Designing a minibinder for the chi subunit of DNA polymerase III

Our target was the chi subunit of DNA polymerase III from Hyphomicrobiales, a part of the bacterial DNA replication machinery. The site in question combined exposed aromatic side chains with loops rich in acidic residues. All the structures and binding effects you will meet here came from computer modelling, and none was measured.

Here is the target sequence: MTEVLFYQMTSQPLEKALPALLEKCLERKWKVVVQAAAPERIAALDDALWTYSDDSFLPHAADGDGAEETIWLTTTELNPNGAHVRVLVDGAQPPDLASYARALILFDGHDPEALDATRAQWRTLKSAGHEVTYWRQAEDGRWKREA

And here is the starting binder, 94 residues long: MRKKLLEVAEELIRRGIGALELENAYLEFKLEGKRLRAEFYEIDENGESERVTLRSGWAPVDDYTNEELAAFLARKIVAFAKLFPEYRDEILSQ

Folding the sequences together gives this model.
């Protein structure tokens, strides 16, 4: 059983919301895999995680085999760094989540297809016995539990 | 400290690589084209370096002057030191 958190993005784009969540993971000393559906998204996130704030340093990599990375960005279903947290963005399909402490599913709250796909993922993961929660982004970017 | 970072920035621009050197580690910056990456390495008892799981992705640093690049590096080094306190005092004493 894994804790699955659905994060509906409304007030911020992924490139803003994701770094904040990853910083919280680093504070807990957790390793992370971020899974996207397309290589172009991985490249864009690689840039964004370095530059989102002048006062930040968020260790990450998108290249290599991922085994020695604190935060690894990939399109694959692999967990080479033994991550405690798997983050899924842009409709990436969750792999088997049993080995993770948490899965974070970030989706665009303004995209009807993303909402439909997320509803289907919610039902599948809940039926698989995972504890699922739903969070909506407030105007200031903070997350509020909806369910 | 600013003088040291200007030296790192000048080396980075001139050679595409520069480093903040510590007693048993170094924070290396690489410049390929107009894109910058940082990687952190520890030096073992044999004098050989091993990359730690502490690197960034590639960031654009377009037409930075040496002084602007040094300021950018300084801010990132301070942020790095906050995340990894075992190196903080040594880093900030630079």
């Amino acid at each position: 059983m894994t804790e699955v958190l659905f994060y509906q993005m409304t007030s911020q784009p992924l490139e803003k919301a994701l770094p904040a969540l990853l910083e919280k993971c680093l504070e807990r000393k957790w390793k992370v895999v971020v899974q996207a559906a397309a290589p172009e998204r991985i490249a864009a996130l690689d840039d964004a995680l370095w530059t989102y704030s002048d006062d930040s340093f968020l260790p990450h990599a998108a290249d290599g085999d991922g085994a020695e990375e604190t935060i690894w960005l990939t399109t694959t279903e692999l967990n080479p760094n033994g991550a405690h947290v798997r983050v899924l963005v842009d409709g990436a399909q969750p792999p088997d989540l049993a080995s993770y402490a948490r899965a974070l599913i970030l989706f665009d709250g303004h995209d009807p297809e993303a909402l439909d796909a997320t509803r289907a993922q919610w039902r599948t993961l809940k039926s698989a016995g995972h504890e699922v929660t739903y969070w909506r982004q407030a105007e200031d970017g903070r997350w509020k539990r909806e369910a | 400290m600013r003088k040291k970072l200007l030296e790192v920035a000048e080396e980075l621009i001139r050679r595409g690589i520069g480093a903040l050197e510590l007693e048993n580690a170094y924070l290396e910056f690489k410049l390929e084209g107009k894109r910058l990456r940082a990687e952190f390495y520890e030096i073992d008892e044999n004098g050989e370096s091993e990359r730690v799981t502490l690197r960034s992705g590639w960031a654009p640093v377009d037409d930075y002057t040496n002084e602007e690049l040094a300021a950018f590096l300084a801010r990132k080094i301070v942020a790095f030191a906050k995340l990894f306190p075992e190196y903080r005092d040594e880093i900030l004493s630079q």

The binder began by facing the target with its third and fourth strands and its second helix, which gathered around target W50 and F57. Binder arginines paired with the acids nearby. A script chose the mutations, and each mutant was built on and compared with the best design so far, which I'll call the baseline.

To begin, R55->A, R75->K, A79->G and L83->W together improved predicted binding. On the binder's fourth strand, A55 gave up arginine's salt bridge to target E69 and backbone hydrogen bond to H60, and settled against target F57 and P59. On the second helix, K75 and G79 only grazed the target, where arginine had paired with target D55 and alanine had met target S56 and F57. Where L83 had touched target F57, the larger tryptophan reached across target E23, L26, L58 and P59. That broad coverage may have helped, but we cannot credit any one mutation. All four entered the baseline.

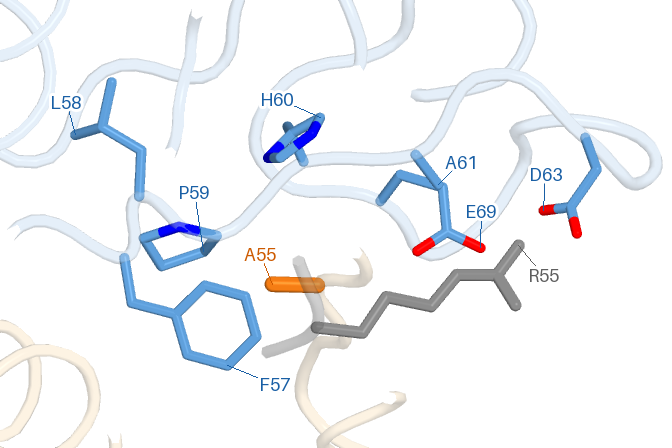
R55->A beside target F57, P59, H60 and E69, with the old side chain in gray, the new one in orange and target residues in blue. In every panel, a dashed line is a polar contact in that particular model; some don't hold up in repeat predictions, and the text doesn't count them.

K76->H, on the second helix, was predicted to make the binder looser than the baseline. Lysine had hydrogen-bonded to the target backbone at W50, S53, D54 and S56, whereas histidine kept only the bond to W50. A short, rigid ring presumably could not replace a flexible amine among those backbone oxygens. Lysine stayed.

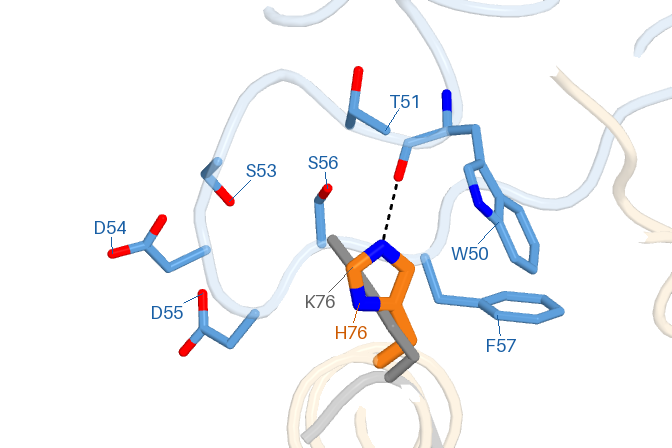
K76->H near target W50 and the loop from S53 to F57.

With R37->K, predicted binding held steady. This third-strand arginine had only brushed target D63, and lysine found no lasting partner, so there was apparently little to lose or gain. The baseline kept R37.

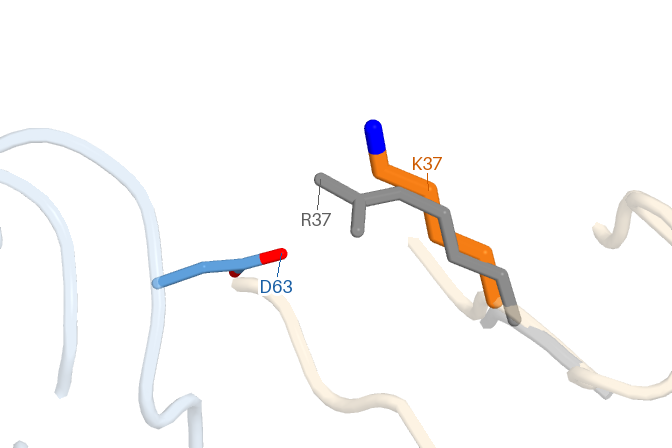
R37->K and target D63.

As for F72->Y, predicted binding improved. Phenylalanine on the second helix had rested against target W50, and tyrosine, the same ring with a hydroxyl added, hydrogen-bonded to it. Contacts also shifted elsewhere, with binder A55 now meeting target W50. The new bond plausibly helped seat the binder around that tryptophan, and Y72 was carried forward.

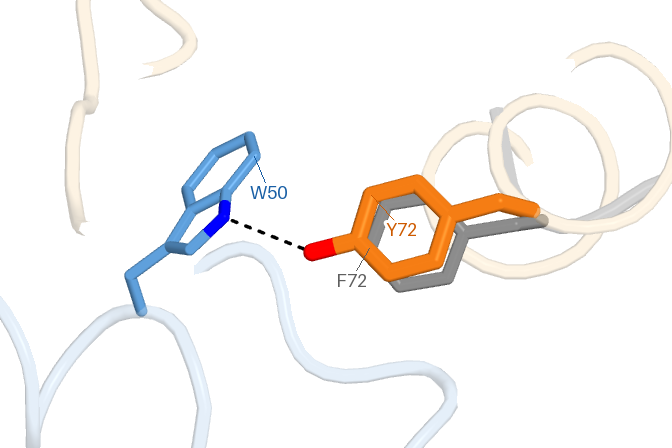
F72->Y next to target W50.

L31->V was predicted to give a far looser binder, and was dropped. Neither side chain at this second-strand position had a stable contact with the target. Yet binder R51 lost its salt bridge to target E69, and binder L54 let go of target H60 and A61. Perhaps leucine supported the sheet's shape, though direct contacts do not explain the result.

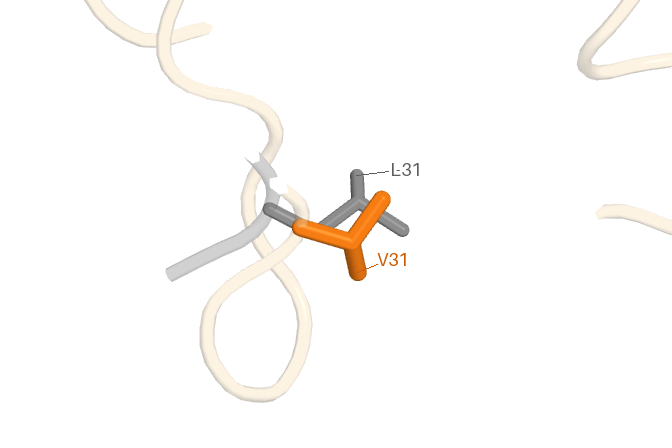
L31->V, with the old binder laid onto the new pose and no target residue near enough to draw.

With A55->G, modelled binding deteriorated against the baseline. Alanine's methyl group had nestled against target W50 and F57. Glycine lost that packing, although it gained a backbone hydrogen bond with target H60. I would infer that the small nonpolar contact, and perhaps a stiffer strand, was worth more than the bond. Alanine remained.

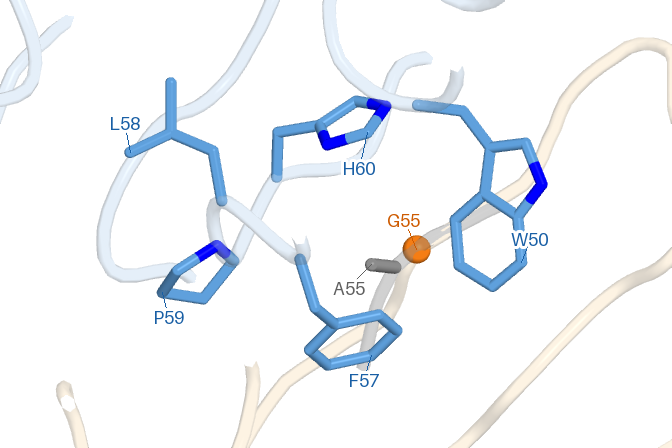
A55->G among target W50, F57 and H60.

In the case of R51->E, predicted binding suffered. Arginine on the fourth strand had formed a salt bridge with target E69, and glutamate put a negative charge beside that same acid. Trading attraction for repulsion was the likely cause, and the mutation was discarded.

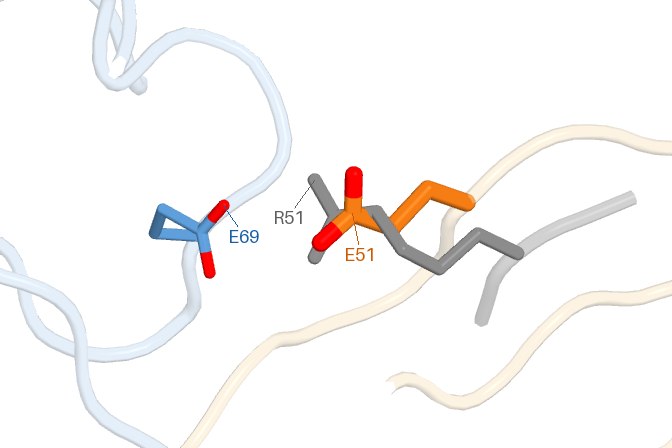
R51->E opposite target E69.

W58->D made the binder much looser in the prediction. The fourth-strand tryptophan had lain against target D47, with a backbone hydrogen bond to it as well. Aspartate made a backbone hydrogen bond to target W50 instead, but brought its charge close to target D47. Lost packing and added repulsion probably both counted, and the baseline stood.

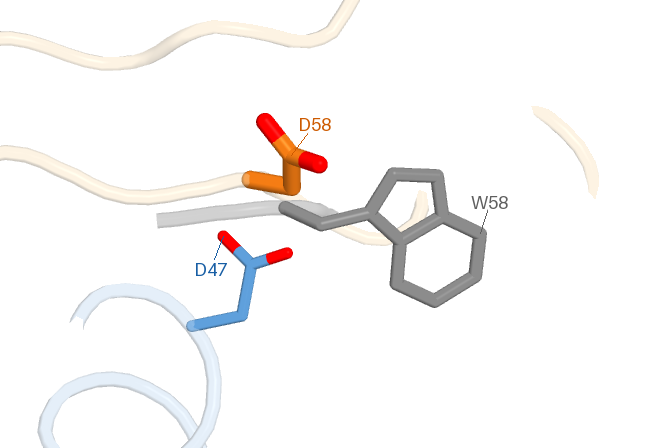
W58->D beside target D47.

With K30->R, L54->I, A55->R and W83->A together, computed binding deteriorated sharply. Binder position 30 had no lasting partner on the target either way. I54 lost leucine's backbone pairing with target H60 and its packing against A61, while R55 only skimmed the surface where alanine had fitted. A83 surrendered tryptophan's whole patch, including target L26, L58 and P59. Any of these losses could have mattered, and none of the mutations was kept.

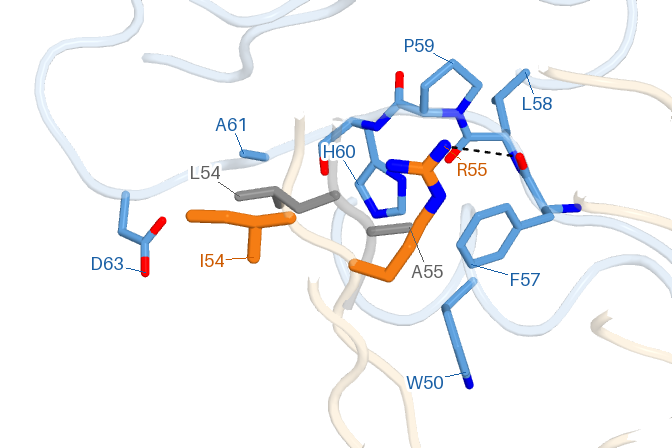
A55->R and L54->I near target W50, F57, H60 and A61.

With K76->F, predicted binding suffered badly. Phenylalanine packed against target W50 and F57, but its ring could not donate lysine's hydrogen bonds to the target backbone. The binder shifted, and its R35 lost the salt bridges to target D46 and D47. Aromatic packing seemed a poor substitute for polar anchoring here, so K76 was retained.

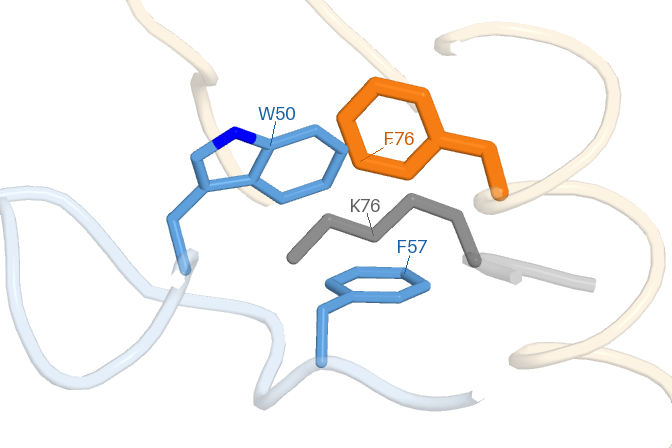
K76->F with target W50 and F57, the old binder laid onto the new pose.

F80->P was predicted to loosen binding greatly, and was set aside. Both residues touched target F57, so the contacts offer no explanation. Proline lacks the backbone amide hydrogen that a helix relies on, however, and it may have disturbed the binder's second helix.

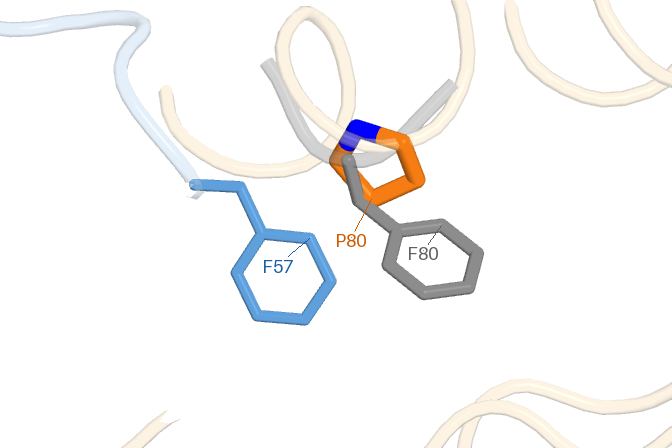
F80->P against target F57.

With R35->F, L36->M, G57->Y and K76->R, predicted binding fell far below the baseline. The mutant could not be placed reliably on the target, so we have only the old contacts to consider. Binder R35 had paired with target D46 and D47, while binder L36 and K76 had engaged target W50. Losing the charge at 35, or crowding the space beside glycine 57, might have contributed. The whole set was rejected.

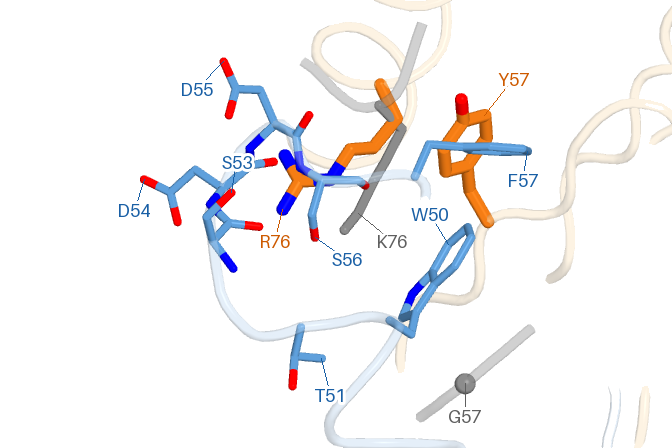
K76->R and G57->Y near target W50, S56 and F57, with the mutant laid onto the earlier design's pose.

As for L27->V, L36->I, K75->M and K76->M, predicted binding suffered. The binder took up a different position on the target. In its sheet, V27 and I36 lost the contacts that the leucines had made with target F57 and W50. The two methionines touched those aromatic residues instead, but could not supply the salt bridge from binder K75 to target D54, or the hydrogen bonds from K76 to the target backbone. Those polar links may have helped orient the binder. The baseline took none of these mutations.

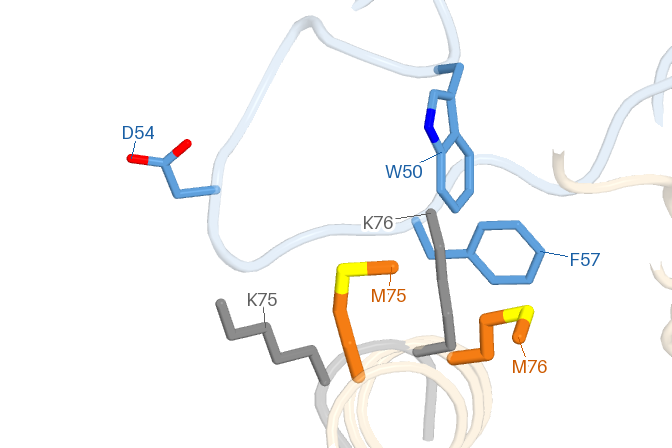
K76->M and K75->M near target W50, D54 and F57, with the old binder laid onto the new pose.

W58->P was predicted to make the binder tighter than the baseline. Tryptophan had leaned on target D47, whereas proline fitted against target D47, W50 and T51, with a backbone hydrogen bond to W50. Aspartate here had made such a bond too, so the likelier advantage was the fit of a compact, uncharged ring. Notice how differently proline fared here and in the helix. P58 joined the baseline.

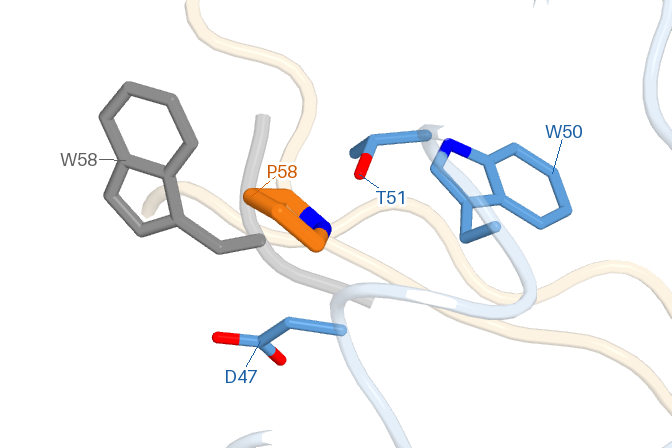
W58->P alongside target D47, W50 and T51.

With A55->Y and S56->N, computed binding deteriorated steeply, and there was no dependable model of the complex. Binder A55 had sat against target W50 and F57, and binder S56 had shared a backbone hydrogen bond with target H60. Tyrosine may have been too bulky, although we cannot separate its effect from asparagine's. Neither was adopted.

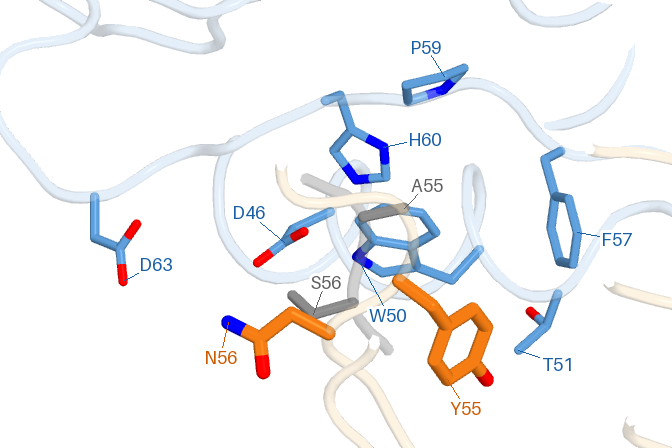
A55->Y and S56->N amid target W50, F57, P59 and H60.

In the case of L54->M, G57->K, K75->E and K76->Y, modelled binding suffered severely, and the binder's placement was uncertain. Binder K75 had formed a salt bridge with target D54, which glutamate would be expected to repel. The mutant also lacked the K76 amine that had bonded to target W50 and S56. Those are possible causes only, and the baseline was unchanged.

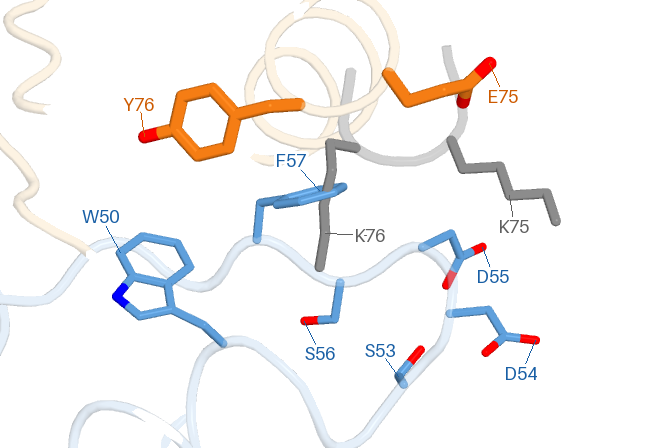
K76->Y and K75->E near target W50, D54, D55 and S56.

K75->L with K76->Y was predicted to give a far looser binder, again without a trustworthy arrangement of the two proteins. This mutant introduced no negative charge, which suggests that replacing the two helix lysines could be damaging even without repulsion from the target's acidic loop. Both lysines stayed.

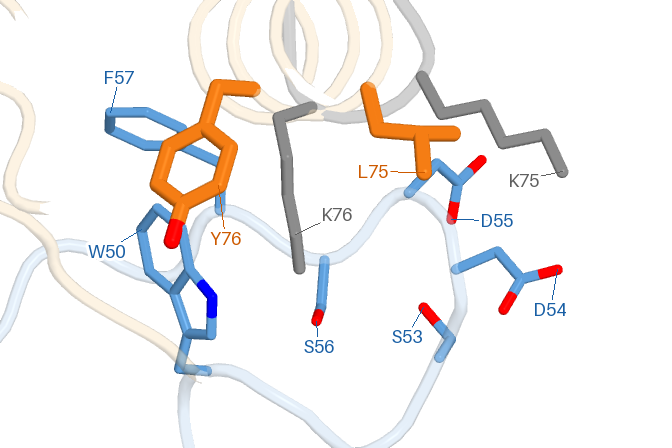
K76->Y and K75->L near target W50, D54 and S56, with the mutant laid onto the earlier design's pose.

With R51->Y and L54->K, both on the fourth strand, predicted binding improved over the baseline. Tyrosine exchanged arginine's salt bridge to target E69 for a hydrogen bond, and lay against target E68 and E69. Lysine preserved leucine's backbone pairing with target H60 and its contact with A61, and added a salt bridge to target D63. Both side chains seemed suited to this acidic loop, though we cannot divide the credit. Both were kept.

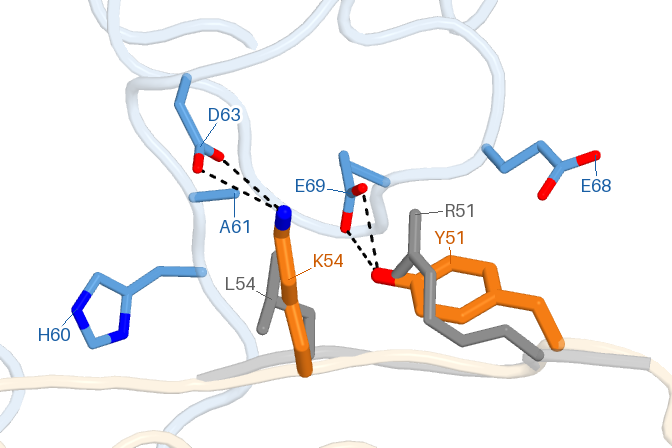
L54->K and R51->Y beside target H60, A61, D63, E68 and E69.

That mutant was the best design overall, with a confidently modelled interface and far better predicted binding than the start. It carried R51->Y, L54->K, R55->A, W58->P, F72->Y, R75->K, A79->G and L83->W.

Here is its sequence: MRKKLLEVAEELIRRGIGALELENAYLEFKLEGKRLRAEFYEIDENGESEYVTKASGPAPVDDYTNEELAAYLAKKIVGFAKWFPEYRDEILSQ

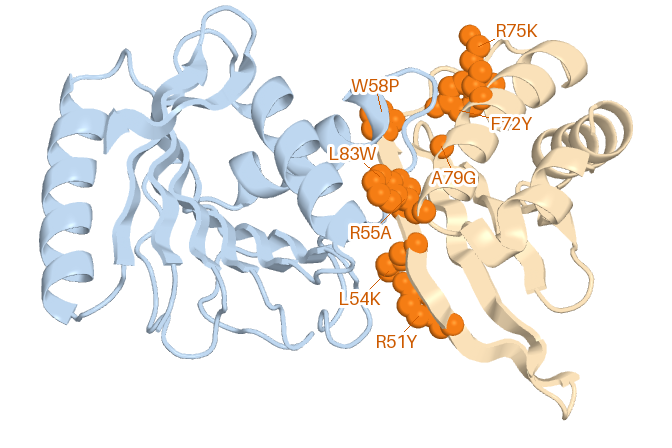
The whole final complex, with the target in pale blue, the binder in pale orange and the side chains that differ from the start as orange spheres.

So what did this target want from a binder? The predictions favored a close fit around target W50 and F57, supplied by nonpolar binder residues L27, L36, A38 and F80, a small alanine at 55 and a hydrogen-bonding tyrosine at 72. They favored a compact proline at binder position 58, and the best designs had a broad tryptophan at 83, spanning target L26, L58 and P59.

Around that center, the predictions favored positive charges and hydrogen-bond donors. Binder R35 faced target D46 and D47, while binder K54, K75 and K82 paired with target D63, D54 and E23, respectively. Binder Y51 bonded to target E69, and the fourth strand's backbone paired with target H60. Binder K76 held the target's backbone, and every mutant that replaced it, alone or in company, fared worse.

Finally, the predictions argued against acids at binder positions 51 and 58, against glycine and probably bulky residues at 55, and against proline at 80 in the helix. They also favored leaving binder L31 in place, even though it made no lasting contact with the target.